Client: The target is an ArsR/SmtB family transcription factor from Mycobacteriales, or possibly one domain of it: MDTPRSSVFDALADPTRREILLVLSVGELSVGDIADHISGLGRTTISSHLRILRMAGLVKERREGRYRRYSVDPAPALQLVEFMTHVYKDSLQELTAAAVPAEADREAGSQAV

The starting minibinder is: SEEARRARTKEYIKETIKKIIEILKQIQEAEDAEDKDEEKIKDLKIELALEVLKLIIYIMNLQ

Structure prediction before any mutation:
Amino acid sequence: MDTPRSSVFDALADPTRREILLVLSVGELSVGDIADHISGLGRTTISSHLRILRMAGLVKERREGRYRRYSVDPAPALQLVEFMTHVYKDSLQELTAAAVPAEADREAGSQAV
Amino acid sequence: SEEARRARTKEYIKETIKKIIEILKQIQEAEDAEDKDEEKIKDLKIELALEVLKLIIYIMNLQ
């Protein structure tokens, strides 16, 4: 859990890496595209951060010819989601059953969005 | 300014929580469906995971 350097927590501790992840949240991008979104950072610095993020399992790399494209890897957060939905399945089903009278309220709220 | 940045981050947190709640509702509905669409459930869980990651990042940005 507390592995050095490649842990998810250590990777997220750096504000630049957090910003890179937010930029990547909209889609798959090259290093150049990421650099265009974050002023003041060069490609070498961004590449170093991407390596750290990739080693932590937060970013995927896909080779496209001579270029590399990056996207957020959902795997670390997906493990948490799978654990929560598995462990709390009965509680979620109870809340859904209790919400049958509130189904109209939920439908109205969805239309307001 | 720092006040404006924090206010923007708090707004992002609110919107992300709303999205997470909506995705959780969709997952429950898909799980309860008579003819489960396992690919849809998988896609919703991936979407949820990405929103959860964004929430963590925004919370850390307030620190």

Consultant: Every structure and effect discussed here is predicted, with no binding measurements behind it.

Client: True or false: changing the binder's lysine 25 to arginine and lysine 54 to glutamate weakens predicted binding.

Consultant: True, it is predicted to bind less well. Position 25 has no steady target contact either way. Lys54, on the binder's second helix, rests against target Ser25; Glu54 hydrogen-bonds to that serine and touches target Leu22. However, binder Lys45 loses its salt bridge to target Glu82, which may outweigh the gains. The starting design remains the baseline.

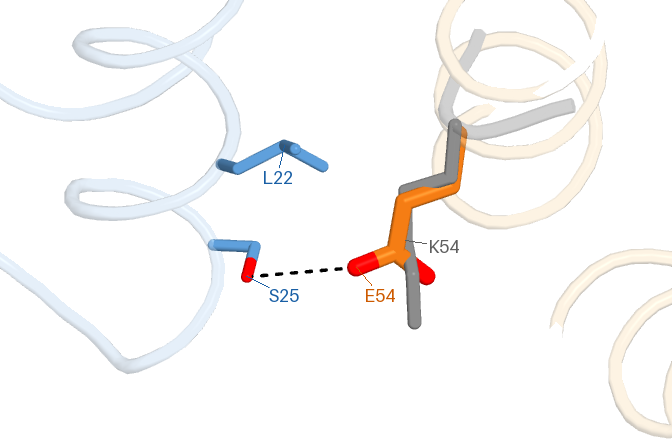
Lysine 54 to glutamate beside target Leu22 and Ser25, with the old side chain gray, the new one orange and target residues blue. Each close-up shows one of several predicted models, with close polar atoms joined by dashes; the discussion ignores those that don't recur across predictions.

Client: Would you expect leucine 53 to tyrosine, with methionine 60 to arginine, to loosen the hold?

Consultant: Yes, the predicted hold loosens greatly, leaving no reliable bound arrangement. In the baseline, Leu53 contacts target Leu12 and Leu58, and Met60 contacts target Leu12 and Arg18. Tyrosine may crowd the leucines, or the new arginine may repel Arg18.

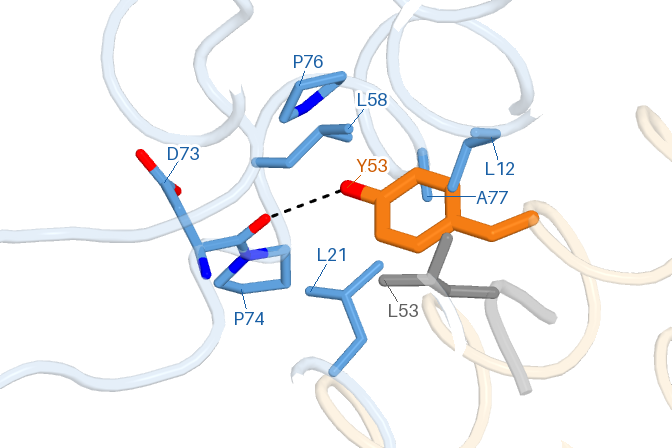
Leucine 53 to tyrosine near target Leu12, Leu58 and Ala77.

Client: What is the impact of leucine 53 to lysine plus asparagine 61 to phenylalanine?

Consultant: Predicted binding strength falls sharply, and the placement becomes uncertain. Lysine would bring charge into a greasy patch, while phenylalanine cannot reproduce Asn61's side-chain hydrogen bond to target Arg18. Either could be responsible.

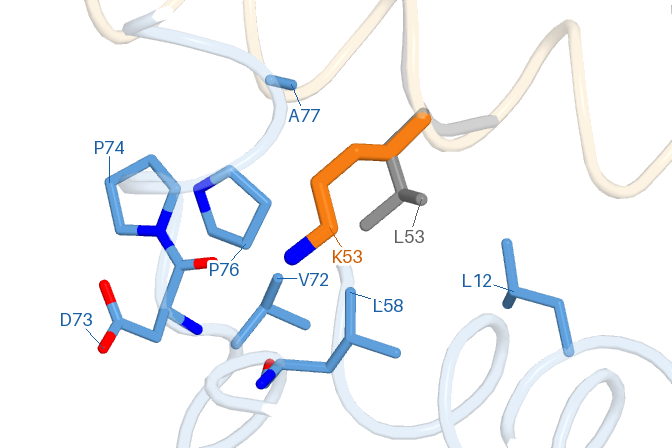
Leucine 53 to lysine, overlaid on the earlier pose near target Leu12 and Leu58.

Client: Give a verdict on isoleucine 57 to leucine: tighter, looser or the same?

Consultant: Looser, in the prediction. Both side chains lie against target Arg18, Leu21 and Leu22, but binder Leu53 loses contact with target Leu58. Moving the side chain's branch point probably disturbs the neighboring fit.

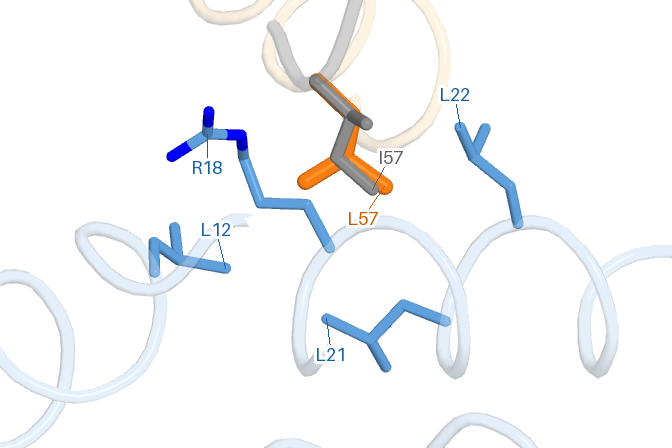
Isoleucine 57 to leucine among target Leu12, Arg18, Leu21 and Leu22.

Client: Would isoleucine 46 to asparagine, with leucine 50 to isoleucine, help or hurt?

Consultant: They are predicted to help, and both enter the baseline. Asn46 keeps the contact with target Pro74. Leu50 sat against target Val72 and Pro74, whereas Ile50 only grazes those and Ser25. Binder Ala49 now reaches Pro74, so the helix may settle better against this loop, though neither substitution can take sole credit.

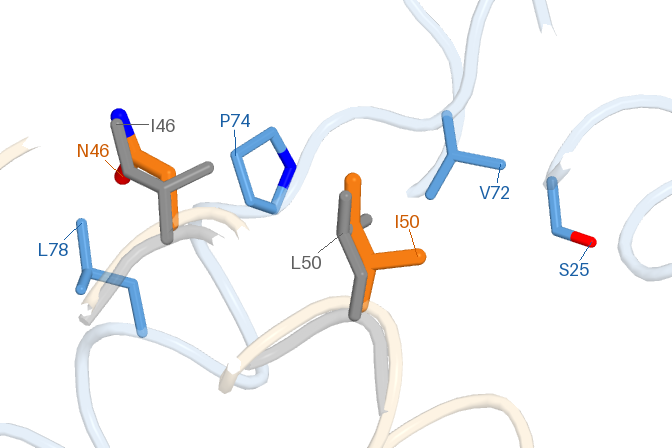
Leucine 50 to isoleucine and isoleucine 46 to asparagine near target Ser25, Val72 and Pro74.

Client: True or false: leucine 48 to phenylalanine plus leucine 53 to alanine lowers predicted affinity.

Consultant: True, it is predicted to fall steeply, with no dependable docking. Phenylalanine adds bulk where Leu48 meets target Val81, and alanine may leave a gap beside target Leu12 and Leu58.

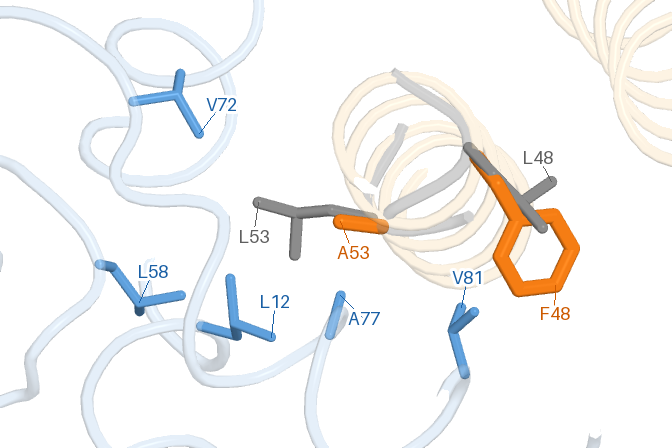
Leucine 53 to alanine and leucine 48 to phenylalanine, overlaid on the earlier pose near target Leu12, Leu58 and Val81.

Client: Would you expect asparagine 61 to tyrosine to loosen the hold?

Consultant: Yes, drastically, and the predicted complex becomes unreliable. This lone substitution suggests that a large ring is a poor replacement for the small amide that hydrogen-bonds to target Arg18.

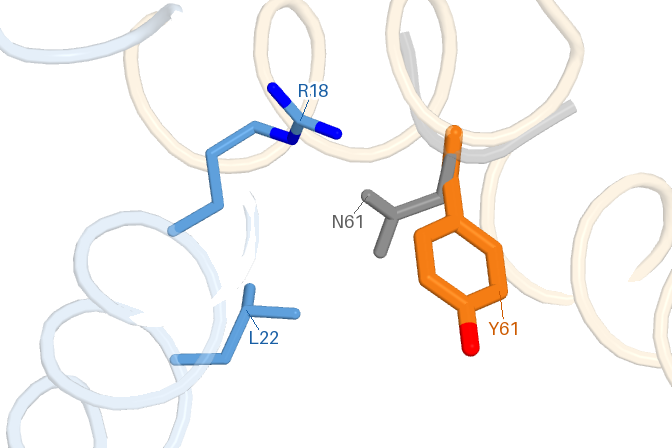
Asparagine 61 to tyrosine beside target Arg18 and Leu22.

Client: What does lysine 54 to proline do to binding strength?

Consultant: Predicted strength drops heavily, with no clear binding position. The baseline's Lys54 lies along target Leu22 and Ser25. Proline lacks a backbone amide hydrogen and probably distorts the main binding helix.

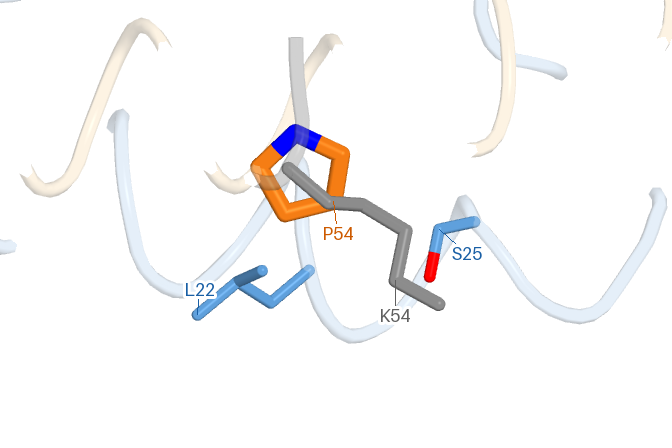
Lysine 54 to proline, overlaid on the earlier pose near target Leu22 and Ser25.

Client: And your verdict on isoleucine 57 to tyrosine?

Consultant: Far looser by prediction, without a trustworthy arrangement. Ile57 nestles among target Leu12, Arg18, Leu21 and Leu22. Since even leucine fares worse, this site seems selective about shape, and tyrosine is likely too large.

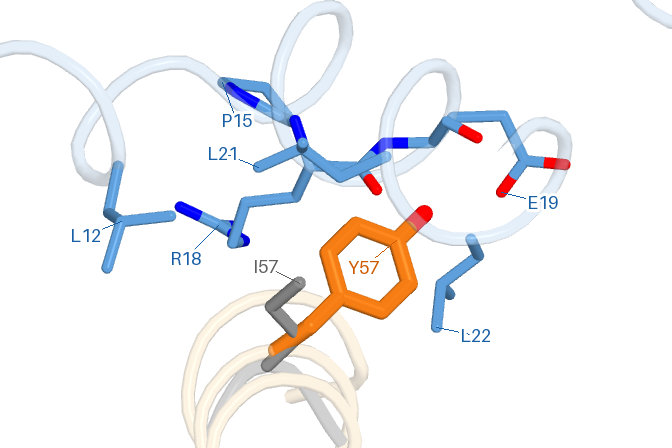
Isoleucine 57 to tyrosine, overlaid on the earlier pose among target Leu12, Arg18, Leu21 and Leu22.

Client: Would isoleucine 56 to glutamate, with asparagine 61 to phenylalanine, help or hurt?

Consultant: They are predicted to hurt badly. Ile56 brushes target Leu12, while Glu56 has no lasting contact. Phe61 lies against target Arg18 and Leu22 but gives up the hydrogen bond. Binder Leu53 also trades target Leu12 and Leu58 for Ala77. The ring's packing apparently cannot offset these losses.

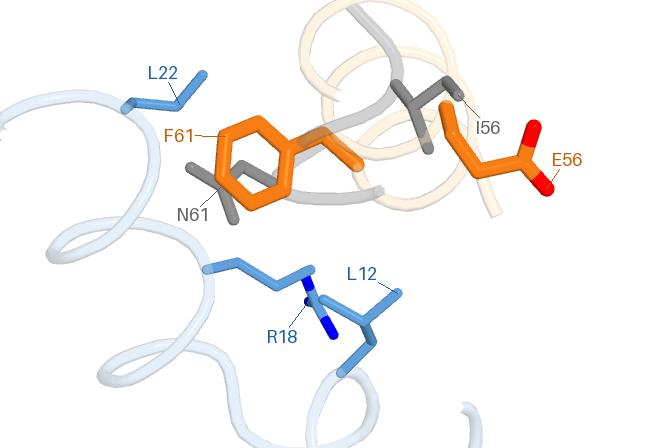
Asparagine 61 to phenylalanine and isoleucine 56 to glutamate near target Leu12, Arg18 and Leu22.

Client: True or false: lysine 45 to glutamate plus leucine 48 to glutamate weakens predicted binding.

Consultant: True, it is predicted to bind less well. Glu45 forfeits the salt bridge to target Glu82 and only skims Leu78, while Glu48 leaves target Val81. The binder shifts, bringing its Val52 onto target Val81 and its Ile56 onto Met84, but its Leu53 off Leu58. Negative charges plausibly suit neither the acidic nor the greasy partner.

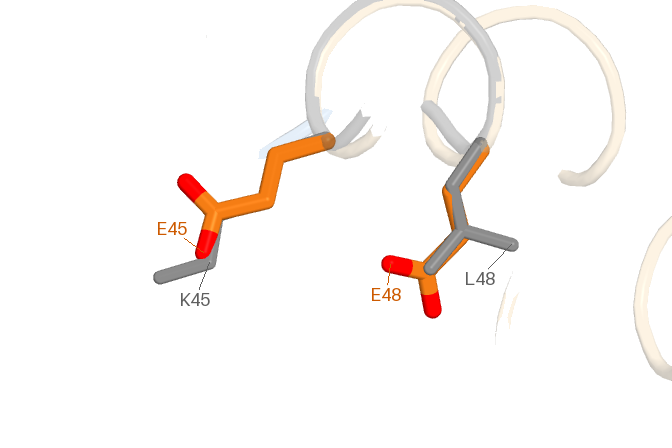
Lysine 45 to glutamate and leucine 48 to glutamate, with the old binder overlaid on the new pose and no target residue near enough to draw.

Client: Would you expect alanine 49 to glutamate, with leucine 53 to tryptophan, to loosen the hold?

Consultant: Yes, the predicted hold is much weaker and the docking uncertain. Ala49 sits against target Pro74, Ala77 and Leu78, probably with little room for a charged chain. Tryptophan may likewise overfill the space by target Leu12 and Leu58.

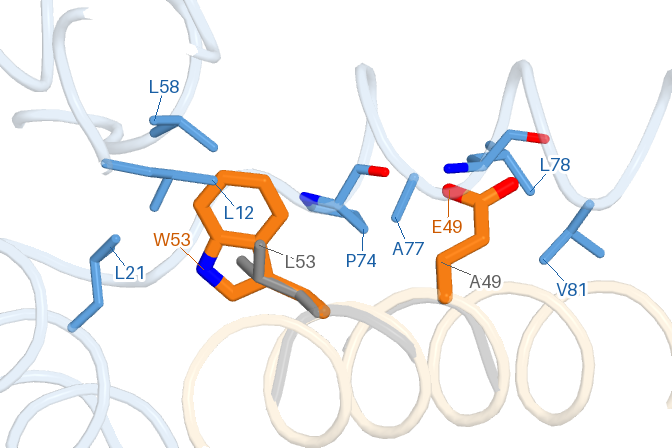
Leucine 53 to tryptophan and alanine 49 to glutamate, overlaid on the earlier pose near target Leu12, Leu58, Pro74 and Leu78.

Client: What is the impact of alanine 49 to glutamate with methionine 60 to proline?

Consultant: Predicted strength decreases severely, and no convincing complex emerges. Glu49 is again suspect, but proline could also disrupt the helix where Met60 meets target Leu12 and Arg18.

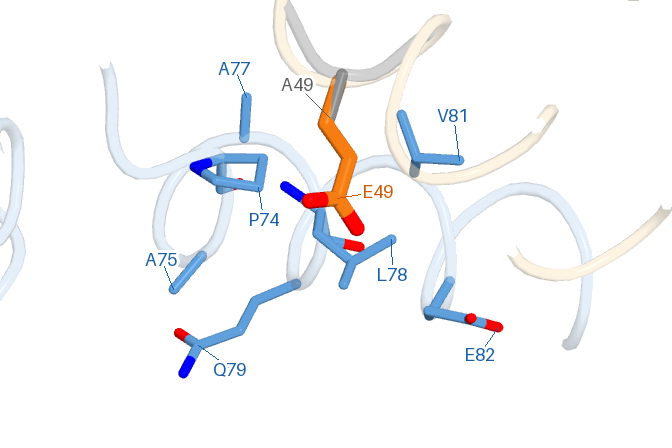
Alanine 49 to glutamate, overlaid on the earlier pose near target Pro74, Ala77 and Leu78.

Client: Tighter, looser or the same with glutamate 3 to glycine and asparagine 46 to aspartate?

Consultant: About the same in the prediction, so the baseline stays. Position 3 has no steady target contact before or after, and Asp46 touches target Pro74 just as Asn46 does. That spot seems to tolerate charge.

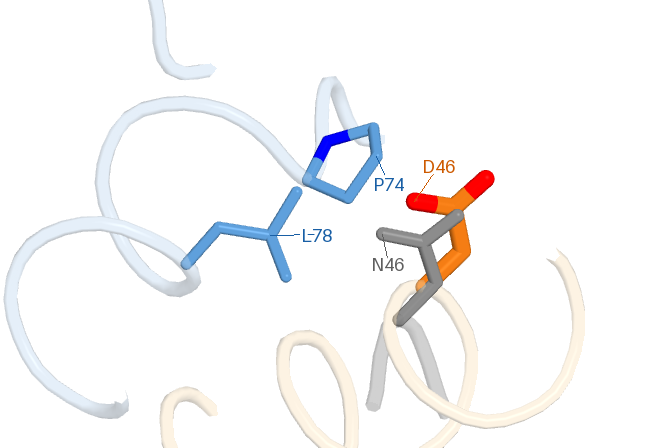
Asparagine 46 to aspartate near target Pro74 and Leu78.

Client: Would asparagine 61 to aspartate help or hurt?

Consultant: It is predicted to hurt. The hydrogen bond to target Arg18 becomes a salt bridge, and binder Ile50 gains contact with target Val72, so the contacts do not explain the decline.

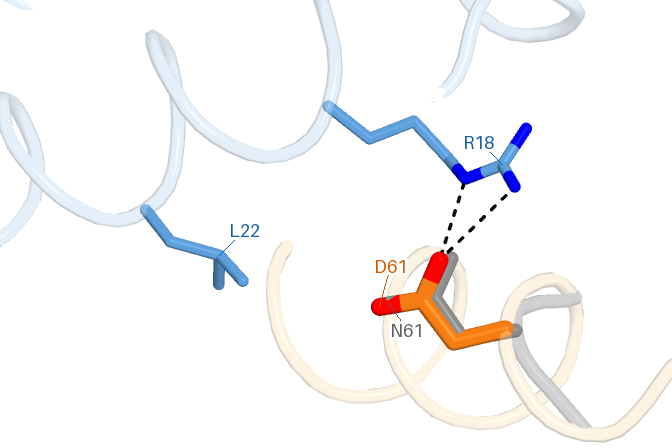
Asparagine 61 to aspartate near target Arg18 and Leu22, with the old binder overlaid on the new pose.

Client: True or false: isoleucine 56 to leucine weakens predicted binding.

Consultant: False, it is predicted to bind better, and Leu56 joins the baseline. Where isoleucine only brushes target Leu12, leucine settles against it, although binder Leu53 loses that contact. Branching farther from the backbone probably improves the reach, and leucine also suits helices better.

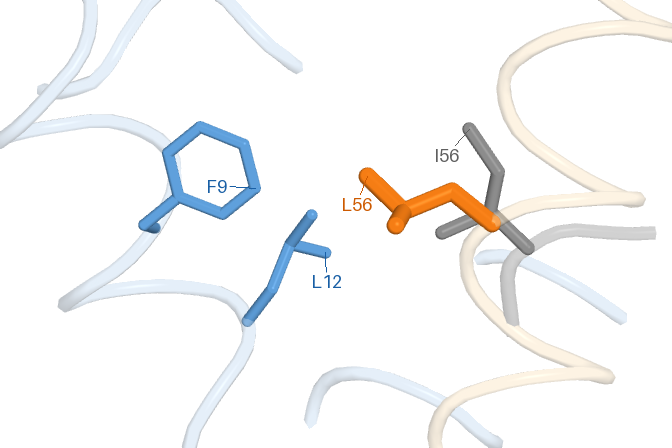
Isoleucine 56 to leucine beside target Phe9 and Leu12.

Client: Would you expect isoleucine 21 to glutamine, with glutamate 47 to glutamine, to loosen the hold?

Consultant: Yes, the predicted loss is large. Neither original residue steadily touches the target, nor does Gln47. Gln21, on the binder's first helix, meets target Thr96 and hydrogen-bonds to its backbone. Meanwhile binder Leu24 exchanges target Met84, Thr85 and Tyr88 for Leu92, probably a costly trade.

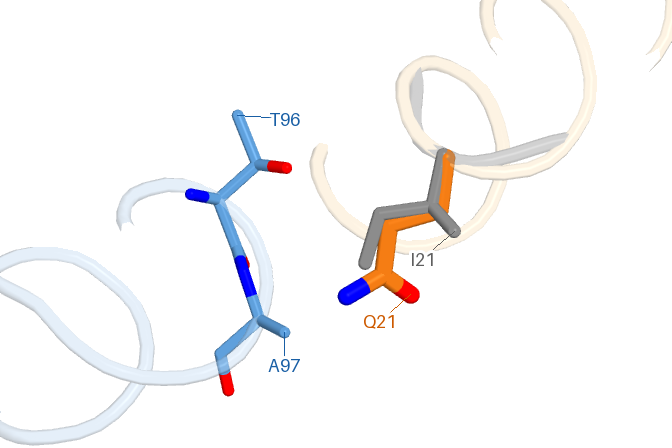
Isoleucine 21 to glutamine near target Thr96 and Ala97, with the old binder overlaid on the new pose.

Client: What is the impact of glutamine 28 to serine plus lysine 45 to isoleucine?

Consultant: Predicted strength decreases greatly. Gln28 rests on target Tyr88 and Lys89, which the shorter serine does not steadily reach. Ile45 gives up target Val81 and the Glu82 salt bridge, merely grazing Leu78. Binder Val52 gains target Val81, but Leu24 again loses Met84, Thr85 and Tyr88, suggesting that the first helix's packing matters.

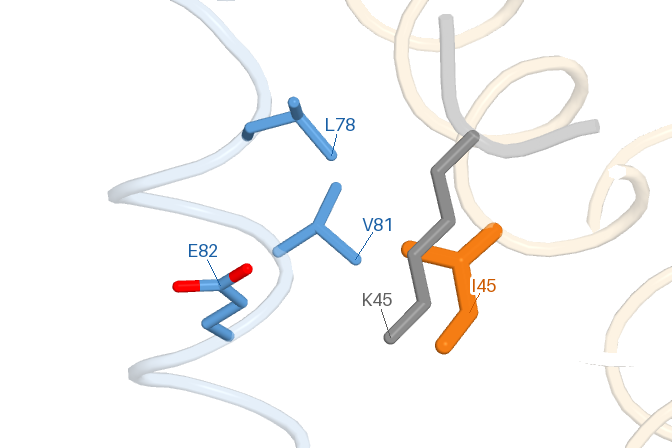
Lysine 45 to isoleucine near target Leu78, Val81 and Glu82.

Client: Which design comes out best?

Consultant: The one carrying isoleucine 46 to asparagine, leucine 50 to isoleucine and isoleucine 56 to leucine. It has a confidently modelled interface and is predicted to bind far better than the start: SEEARRARTKEYIKETIKKIIEILKQIQEAEDAEDKDEEKIKDLKNELAIEVLKLLIYIMNLQ

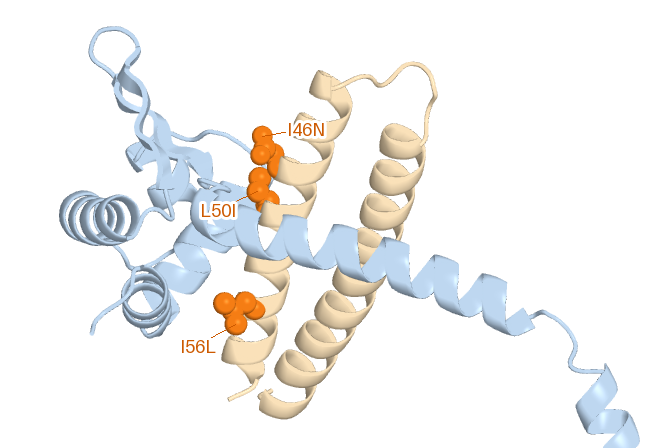
The final complex, with the target pale blue, the binder pale orange and side chains differing from the start as orange spheres.

Client: What does this target want from a binder?

Consultant: The predictions favor an unbroken helix of closely fitting nonpolar side chains. Binder Ile57 sits among target Leu12, Arg18, Leu21 and Leu22, with binder Leu56 and Met60 also covering Leu12. Binder Leu53 meets target Leu58 and Ala77, small Ala49 fits against the target's Pro74 region, and binder Leu48 and Val52 cover target Val81 and Met84. From the first helix, Leu24, Ile27 and Gln28 engage the target's stretch from Met84 to Lys89.

At the edges, the predictions favor positive Lys45 facing target Glu82 and neutral Asn61 facing target Arg18, while binder position 46 accepts asparagine or aspartate. They disfavor proline in the binding helix and aromatic rings at 57 or 61. Charges at 48, 49 or 56, and any replacement tried for Leu53, also look risky, though that evidence comes only from paired substitutions.